The target is the phage tail assembly chaperone from Eikenella corrodens.

Target sequence: MAEAERQARRYFKLHKPIKDREQSKWDALEQIYQQTGIRKPDLDNPPVIPPAVTHVWAWFFELNRARQSGMGLNPLSWGEIDAYCRLTGQRMQRWELNLLVIFDTAFLDVMQKDETEVKEGLDNAETDV

Starting nanobody, numbered sequentially along the chain: QVQLVETGGGLVQAGGSLRLSCAASGRTISSYDMAWFRQAPGTEREFVALITFVDLTYYADSVKGRFVISRDNDKNMAYLQMNSLKSEDTAIYYCGALYPFFTGLPFEPSGYKYWGQGTQVTVSS

A model of the two together, with the target as the first chain:
Amino acid sequence: MAEAERQARRYFKLHKPIKDREQSKWDALEQIYQQTGIRKPDLDNPPVIPPAVTHVWAWFFELNRARQSGMGLNPLSWGEIDAYCRLTGQRMQRWELNLLVIFDTAFLDVMQKDETEVKEGLDNAETDV
Amino acid sequence: QVQLVETGGGLVQAGGSLRLSCAASGRTISSYDMAWFRQAPGTEREFVALITFVDLTYYADSVKGRFVISRDNDKNMAYLQMNSLKSEDTAIYYCGALYPFFTGLPFEPSGYKYWGQGTQVTVSS
């Protein structure tokens, strides 16, 4: 749980769009590599979701696609999660649901802090473990 | 920037098989959803198959059980194995890449920013 959450937060911080644009911190790291040959640490050691829980990671992104474009960022609802399970035939155990909520919380935390963290640089040291 | 190049198209008899390949360059595809779409003359580009960055697969109803999408992140490749081909499968086949963090529309052509040039598949009876 804690390792998966830590890697999910790393992923979200690296890949979130800057000011609703096409570029992320990850894109900037790749550009530095292409221009200089230097692989910064996060490019050389990218976030890796533990294999045992990659199915929950996949479920999060499928649900996130349907989170409603153009509306405020709200937590994934139990109704949305239930509909996903019924339409896809997925069965979720309680620990998987708990982890899904942890991923969603991490996503919302990262997305809601974007203005402040952009001004302070892309490598924010505030990592919850 | 992701550059995509499709290969493996050609002429095949009905009931035959083809394997399409999509070579990616510019970035690794490990964080991308990869999809195949197709377009027959006088039609819109239509969804064929999707493999997500975590290897979940989805298929159009018309190809389920006959086509298999796969990926090889080490080779930066996506594939479409097409079996039991029918004349209705005749089309130009396009590989597309979608970065899922942006919450695009993976079953719609408009959700994809990166496309290859396409490869022709022709199924004769």
């Amino acid at each position: 749980m804690a390792e998966a959450e830590r890697q999910a937060r790393r992923y979200f911080k690296l890949h979130k769009p800057i000011k609703d644009r096409e570029q992320s911190k990850w894109d900037a790291l790749e550009q530095i590599y292409q221009q200089t040959g230097i692989r910064k640490p996060d490019l050389d050691n990218p976030p890796v979701i533990p294999p045992a829980v990659t199915h929950v990671w996949a479920w999060f992104f499928e649900l996130n696609r349907a989170r409603q474009s153009g509306m405020g960022l709200n937590p994934l609802s139990w109704g949305e999660i239930d509909a996903y399970c019924r339409l896809t035939g997925q069965r979720m155990q309680r620990w998987e649901l708990n982890l899904l909520v942890i991923f969603d919380t991490a996503f919302l935390d990262v997305m809601q802090k974007d203005e402040t963290e952009v001004k302070e640089g892309l490598d924010n040291a505030e990592t919850d473990v | 920037q992701v550059q995509l190049v499709e290969t493996g198209g050609g002429l095949v008899q009905a009931g035959g098989s083809l394997r399409l390949s999509c070579a990616a360059s510019g970035r690794t595809i490990s964080s991308y959803d990869m999809a195949w779409f197709r377009q027959a003359p006088g039609t819109e580009r239509e969804f064929v198959a999707l493999i997500t960055f975590v290897d979940l697969t989805y298929y159009a109803d018309s190809v389920k059980g006959r086509f298999v999408i796969s990926r090889d992140n080490d080779k930066n490749m996506a594939y479409l194995q097409m079996n039991s081909l029918k004349s209705e499968d005749t089309a130009i086949y396009y590989c597309g890449a979608l970065y899922p963090f942006f919450t695009g529309l993976p079953f719609e052509p408009s959700g994809y920013k990166y496309w290859g040039q396409g490869t022709q598949v022709t199924v004769s009876s």

All structures and binding outcomes described here were computed, and none was measured.

## Trial 1: T103Q

Thr103, in the nanobody's CDR3, had no contacts to speak of, because the starting design could not be placed reliably on the target. Replacing it left predicted binding about the same. Gln103 lay against target Arg67 and hydrogen-bonded to its backbone, but the starting sequence remained the working design.

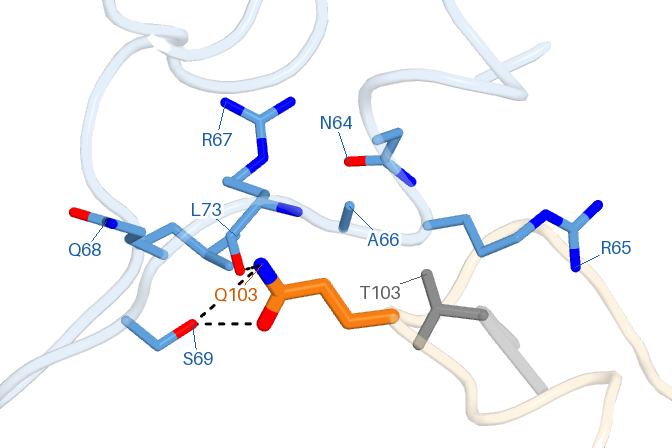
T103Q near target Asn64, Arg65 and Arg67, with the old side chain gray, the new one orange and target residues blue. These views use one predicted model apiece and draw its polar contacts as dashes; some don't hold up in repeat predictions, and the text doesn't count them.

## Trial 2: Y99K

Tyr99, also in CDR3, likewise had no assignable partner. With lysine there, the modelled interface improved, and Y99K entered the working design. Lys99 formed a salt bridge with target Asp27, a charge pairing unavailable to tyrosine that probably helped anchor the loop.

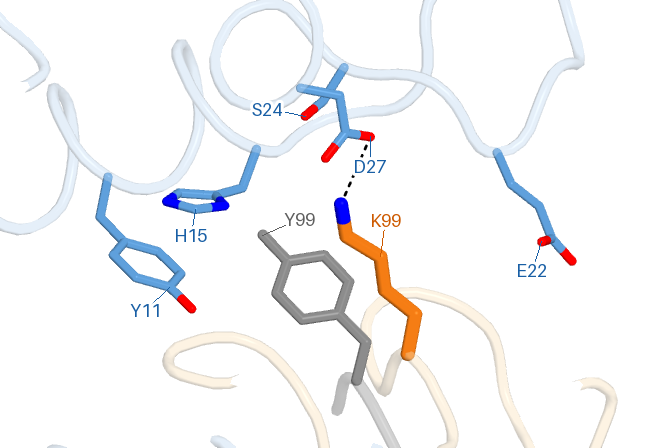
Y99K with target Glu22, Ser24 and Asp27.

## Trial 3: Y58K

In CDR2, Tyr58 rested against target Glu62 and hydrogen-bonded to it. The lysine variant was expected to be a weaker binder and was dropped. Its position on the target became uncertain, so the contacts could not explain why lysine fared poorly despite the nearby acid.

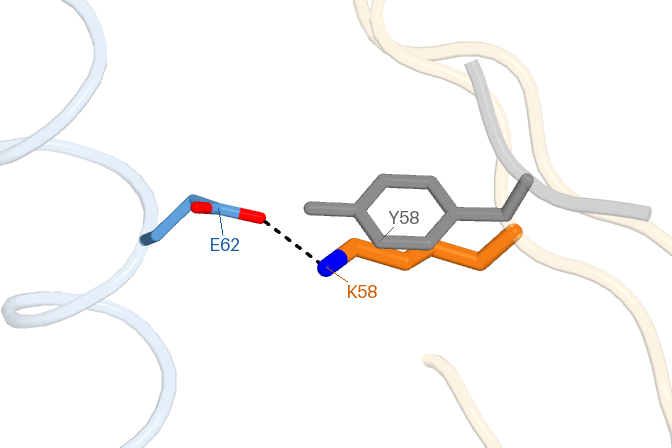
Y58K with target Glu62.

## Trial 4: K113S

Lys113 of CDR3 made a salt bridge with target Glu22. Serine caused no appreciable change in predicted binding and was not kept. Ser113 had no lasting partner, while the backbone of binder Phe101 gained a hydrogen bond to target Asn64. The salt bridge appeared dispensable, or its loss was offset.

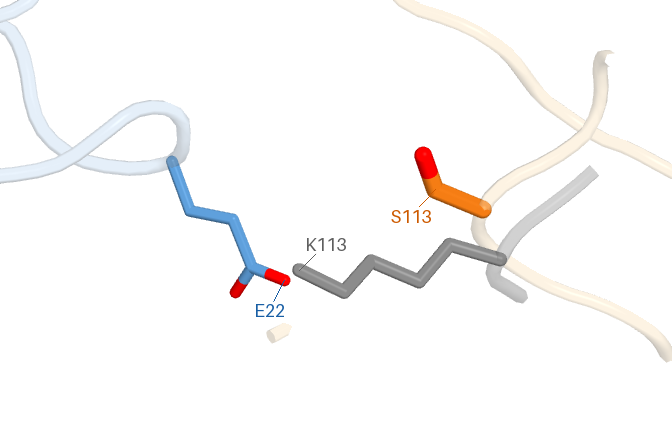
K113S with target Glu22.

## Trial 5: P106A

The ring of CDR3's Pro106 sat against target Arg65. Alanine was predicted to diminish binding, so proline stayed. The variant had no well-defined binding mode, perhaps because proline both supplied a contact surface and restrained the loop's shape.

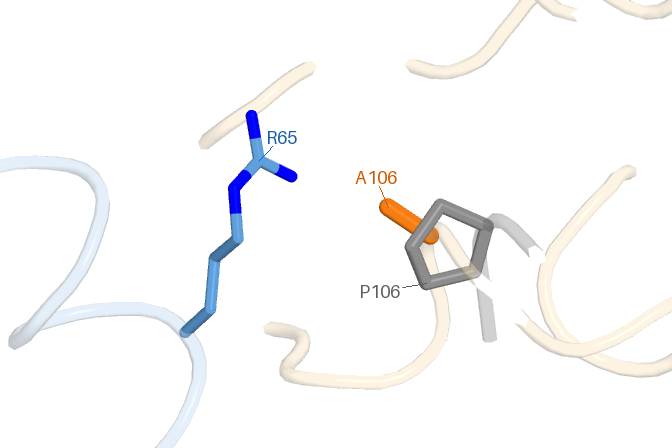
P106A with target Arg65.

## Trial 6: F53S

Phe53 in CDR2 nestled against target Tyr11 and Phe61. With serine, the modelled interface deteriorated sharply, and the substitution was discarded. The nanobody could no longer be placed with confidence. A small polar group may have suited this aromatic patch poorly, at least in the design as it then stood.

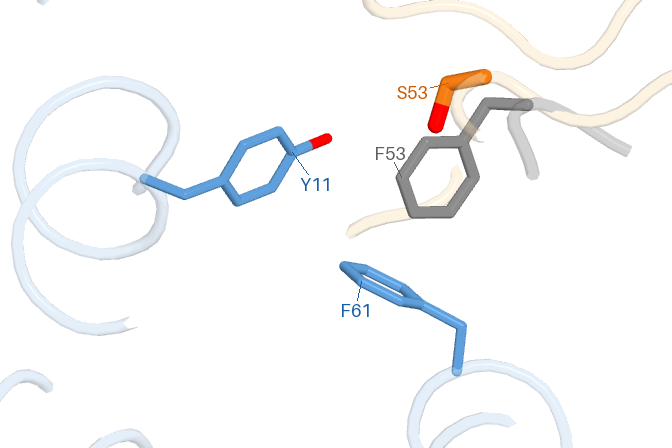
F53S with target Tyr11 and Phe61.

## Trial 7: L56F

Leu56, also in CDR2, touched target Ala58 and Glu62. Phenylalanine was expected to bind about equally well and was not adopted. It kept the Ala58 contact and exchanged Glu62 for target Trp59, so the extra bulk seemed only to shift the packing.

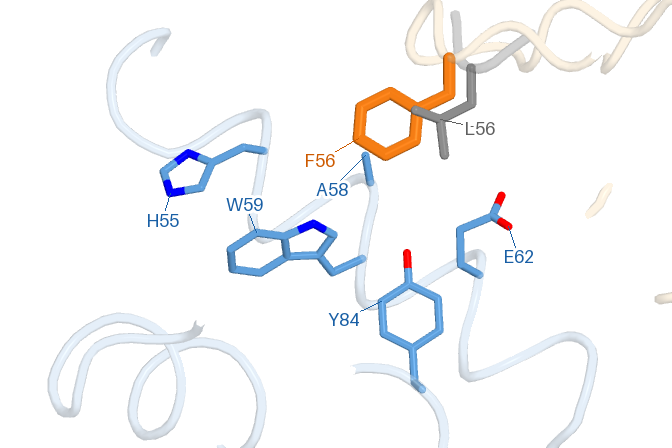
L56F with target Ala58, Trp59 and Glu62.

## Trial 8: R27Q/F101V/T103I/Y114N

Arg27 in CDR1 lay against target Asp27 and Glu30, forming a salt bridge with the aspartate. In CDR3, Phe101 contacted target Tyr11, Phe12, His15 and Phe107, Thr103 grazed target Asn64 and Arg65, and Tyr114 had no regular partner.

Together, the substitutions were predicted to diminish binding, and none was kept. No dependable placement emerged. Valine may have been too small for the aromatic cluster, but the four effects could not be separated.

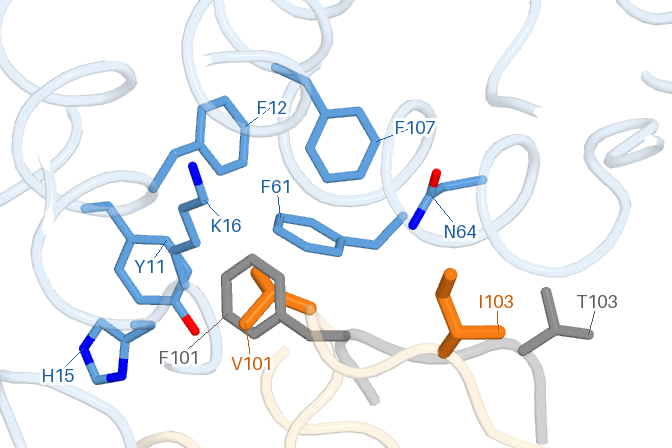
F101V/T103I with target Tyr11, Phe12, His15, Asn64 and Phe107.

## Trial 9: S31H/L56G/F102L/Y114V

Ser31 in CDR1 brushed target Tyr11 and His15. Binder Leu56 touched target Ala58 and Glu62, binder Phe102 met target Pro17, and binder Tyr114 was unengaged.

The modelled interface held level, so the working design stood. His31 hydrogen-bonded to target Tyr11 and lay against it, His15 and Trp26. Leu102 still met Pro17, while Gly56 and Val114 made no persistent contact. Gains and losses may have cancelled.

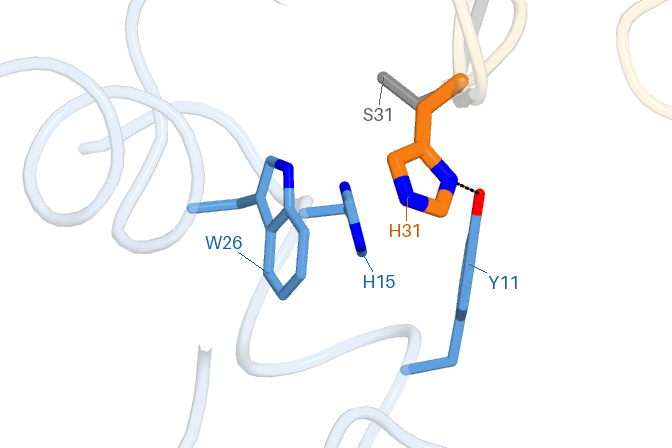
S31H with target Tyr11, His15 and Trp26.

## Trial 10: S31H/F101I/F102E/T103Q

Binder Ser31 and Thr103 made only glancing contacts, with target Tyr11/His15 and Asn64/Arg65 respectively. Binder Phe101 occupied the target's aromatic cluster, and Phe102 touched target Pro17.

This combination was expected to be a stronger binder and became the working design. His31 settled against target His15 and Trp26, and Ile101 retained target Phe12, His15 and Phe107 while losing Tyr11. Glu102 still touched Pro17, and Gln103 had no consistent partner. Histidine's broader surface plausibly helped, though no single substitution could be credited.

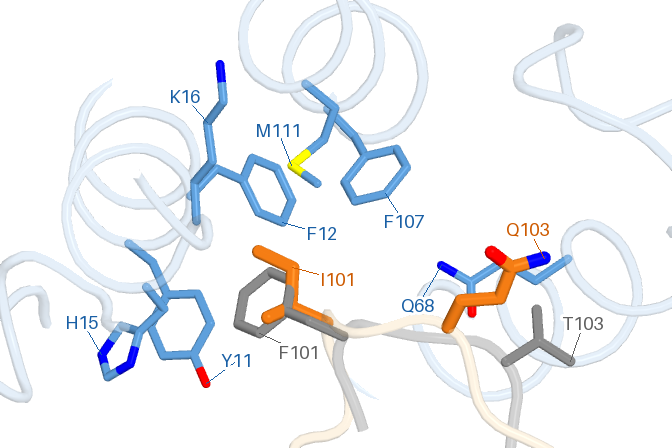
F101I/T103Q with target Phe12, His15, Gln68 and Phe107.

## Trial 11: L98I

Leu98 in CDR3 just reached target Arg65. Its isomer made little difference to predicted binding and was set aside. Ile98 lost that light contact, while binder Gly104 gained a backbone-to-backbone hydrogen bond with Arg65, possibly an even trade.

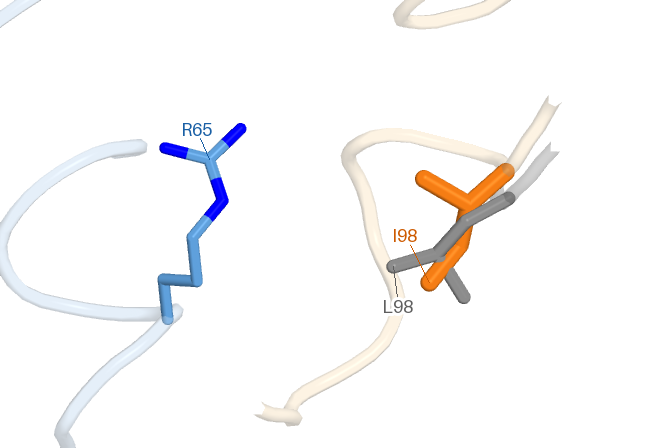
L98I with target Arg65.

## Trial 12: L56T/Y58T

Both CDR2 residues addressed target Glu62, Leu56 by packing and Tyr58 through a hydrogen bond. The pair of threonines was predicted to boost binding and was carried forward.

Thr56 only skimmed target Ala58 and Glu62, and Thr58 had no stable contact. The gains appeared in CDR3, where Leu98 pressed against target Arg65 and the backbones of Lys99 and Glu102 hydrogen-bonded to it. A slimmer CDR2 may have let CDR3 seat better.

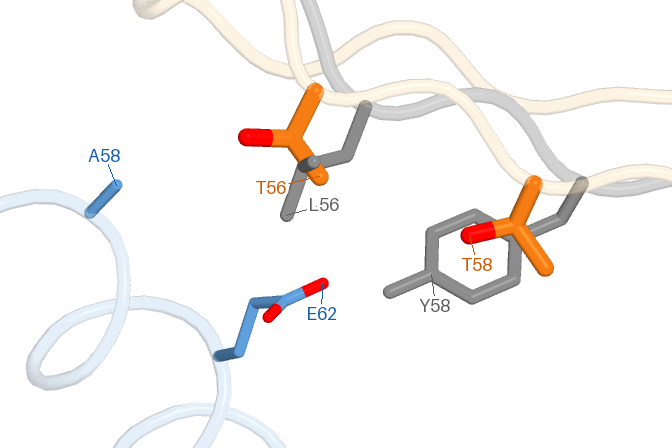
L56T/Y58T with target Ala58 and Glu62.

## Trial 13: Y114H

Binder Tyr114 now made faint contact with target Glu22. Histidine left the modelled interface essentially unchanged and was not retained. It did hydrogen-bond to Glu22, but such a bond may offer little advantage over bonding to water.

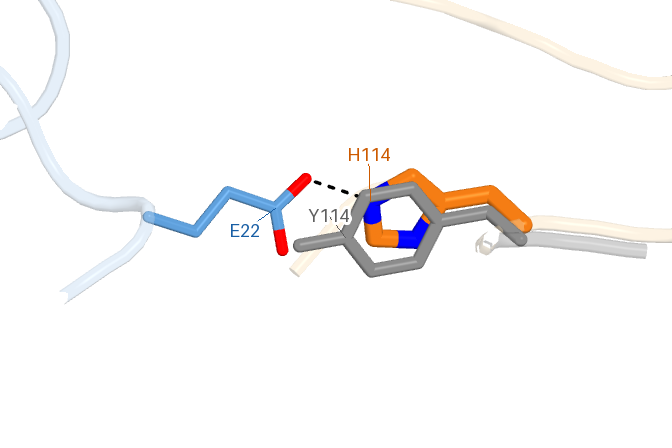
Y114H with target Glu22.

## Trial 14: R27E/F53G/P100S/Y114M

Binder Arg27 paired with target Asp27, and binder Phe53 lay against target Tyr11 and Phe61. Pro100 in CDR3 also touched Phe61, while binder Tyr114 grazed target Glu22.

Predicted binding stayed about the same, and the set was not adopted. Glu27 put a like charge near target Asp27, Gly53 and Met114 lacked steady partners, and Ser100 kept the Phe61 contact. The contacts did not explain this tolerance, given the cost of F53S. Earlier gains or a compensating substitution may have made Phe53 less necessary.

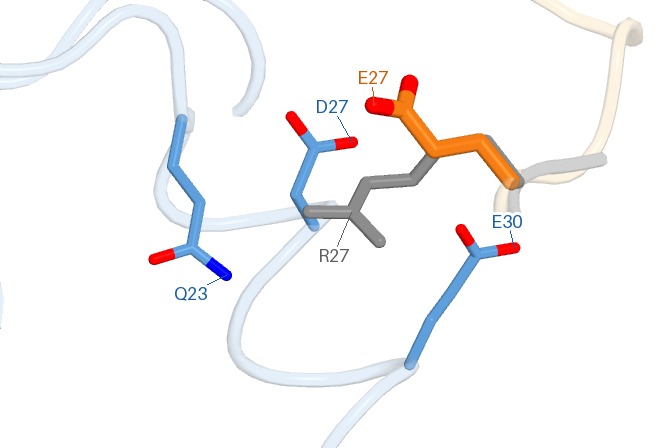
R27E with target Gln23, Asp27 and Glu30.

## Trial 15: P100G

Binder Pro100 leaned on target Phe61. The modelled interface improved with glycine, which joined the working design. Gly100 only lightly touched target Phe61, Asn64 and Arg65, but binder His31 gained packing and a hydrogen bond with target Tyr11. Removing the rigid ring perhaps let the neighbouring loops settle closer.

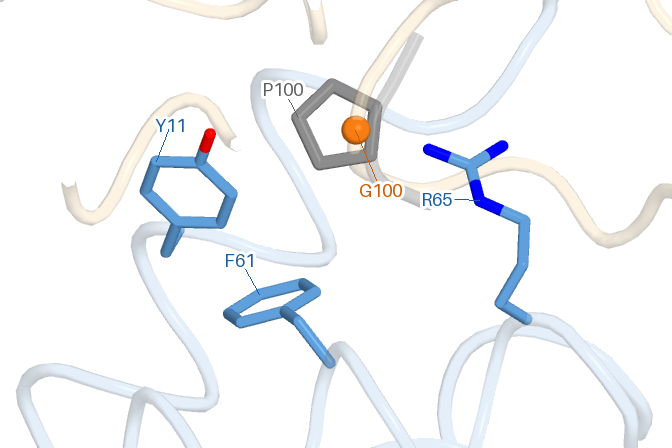
P100G with target Tyr11, Phe61 and Arg65.

## Trial 16: V54T

Val54 in CDR2 sat against target Ala58. The threonine variant was expected to be a stronger binder and was kept. Thr54, similar in shape but with a hydroxyl replacing a methyl, preserved that contact, while binder Ile101 gained one with target Phe61. A subtle repositioning may have been responsible.

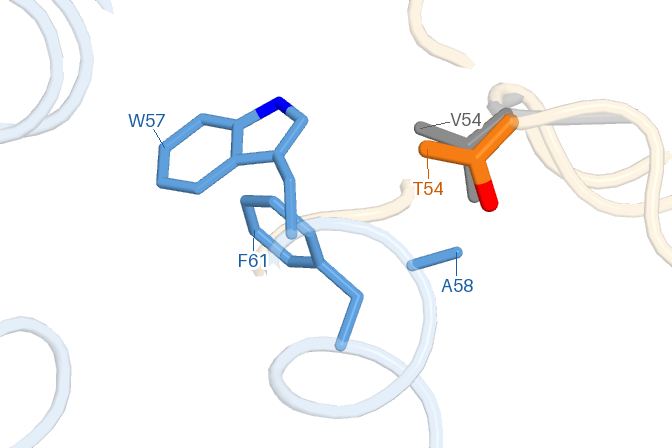
V54T with target Trp57, Ala58 and Phe61.

## Trial 17: K99R

Binder Lys99 formed a salt bridge with target Asp27, a hydrogen bond to the backbone of target Glu22, and another from its own backbone to target Arg65. Arginine was predicted neither to boost nor to diminish binding, so lysine stayed. Arg99 reproduced all these interactions, suggesting that either long, positive side chain could serve.

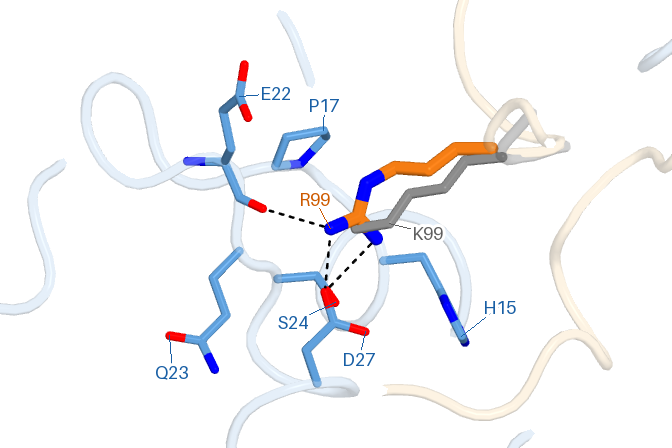
K99R with target Glu22, Ser24 and Asp27.

## Trial 18: D33S/E102Y

Asp33 in CDR1 made a salt bridge with target Arg65, to which the backbone of binder Glu102 also hydrogen-bonded. The double variant was expected to be a far weaker binder and was rejected. It had no reliable placement. Losing Asp33's charge was the likelier cause, since position 102 had earlier accommodated phenylalanine, but neither substitution was tested alone.

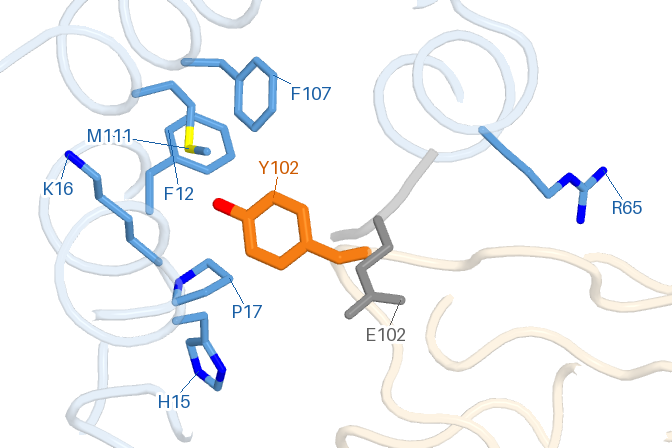
E102Y with target Phe12, His15, Pro17 and Arg65.

## What the target wants from a binder

The best design came from trial 16 and carried S31H/V54T/L56T/Y58T/Y99K/P100G/F101I/F102E/T103Q. It had a confidently modelled interface and was predicted to bind far more strongly than the start.

Final sequence: QVQLVETGGGLVQAGGSLRLSCAASGRTISHYDMAWFRQAPGTEREFVALITFTDTTTYADSVKGRFVISRDNDKNMAYLQMNSLKSEDTAIYYCGALKGIEQGLPFEPSGYKYWGQGTQVTVSS

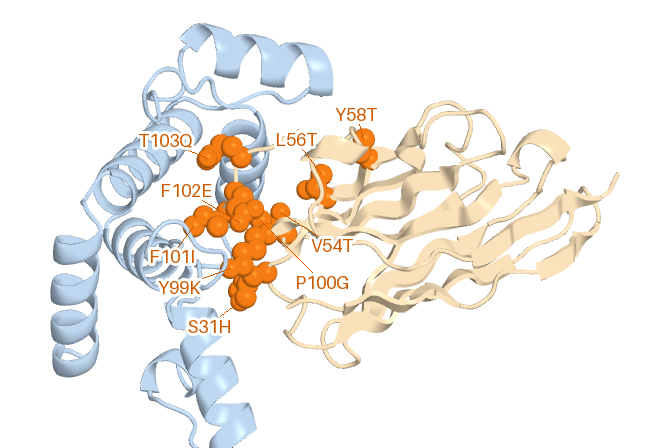
The final complex, with the target pale blue, the binder pale orange and side chains that differ from the start shown as orange spheres.

The predictions favored a long, positive side chain at binder position 99, facing target Asp27. They also favored surrounding target Arg65, with Asp33 supplying the opposite charge, Leu98 and Pro106 providing packing, and the backbone at 99, 102 and 104 making hydrogen bonds. Next door, binder Gln103 hydrogen-bonded to target Asn64.

The target's aromatic surface suited a sizeable hydrophobic residue at binder position 101, where isoleucine met target Phe12, His15, Phe61, Phe107 and Met111. Binder His31 covered target Tyr11, His15 and Trp26, and binder Phe53 covered Tyr11 and Phe61. Around these, the predictions preferred compact residues: glycine at 100, threonine at 54, and threonines at 56 and 58 as a pair.

They disfavored serine at 53, lysine at 58, alanine at 106 and the D33S/E102Y combination. Extra contacts alone were no guarantee, as bonds from binder positions 113 and 114 to target Glu22 made little predicted difference.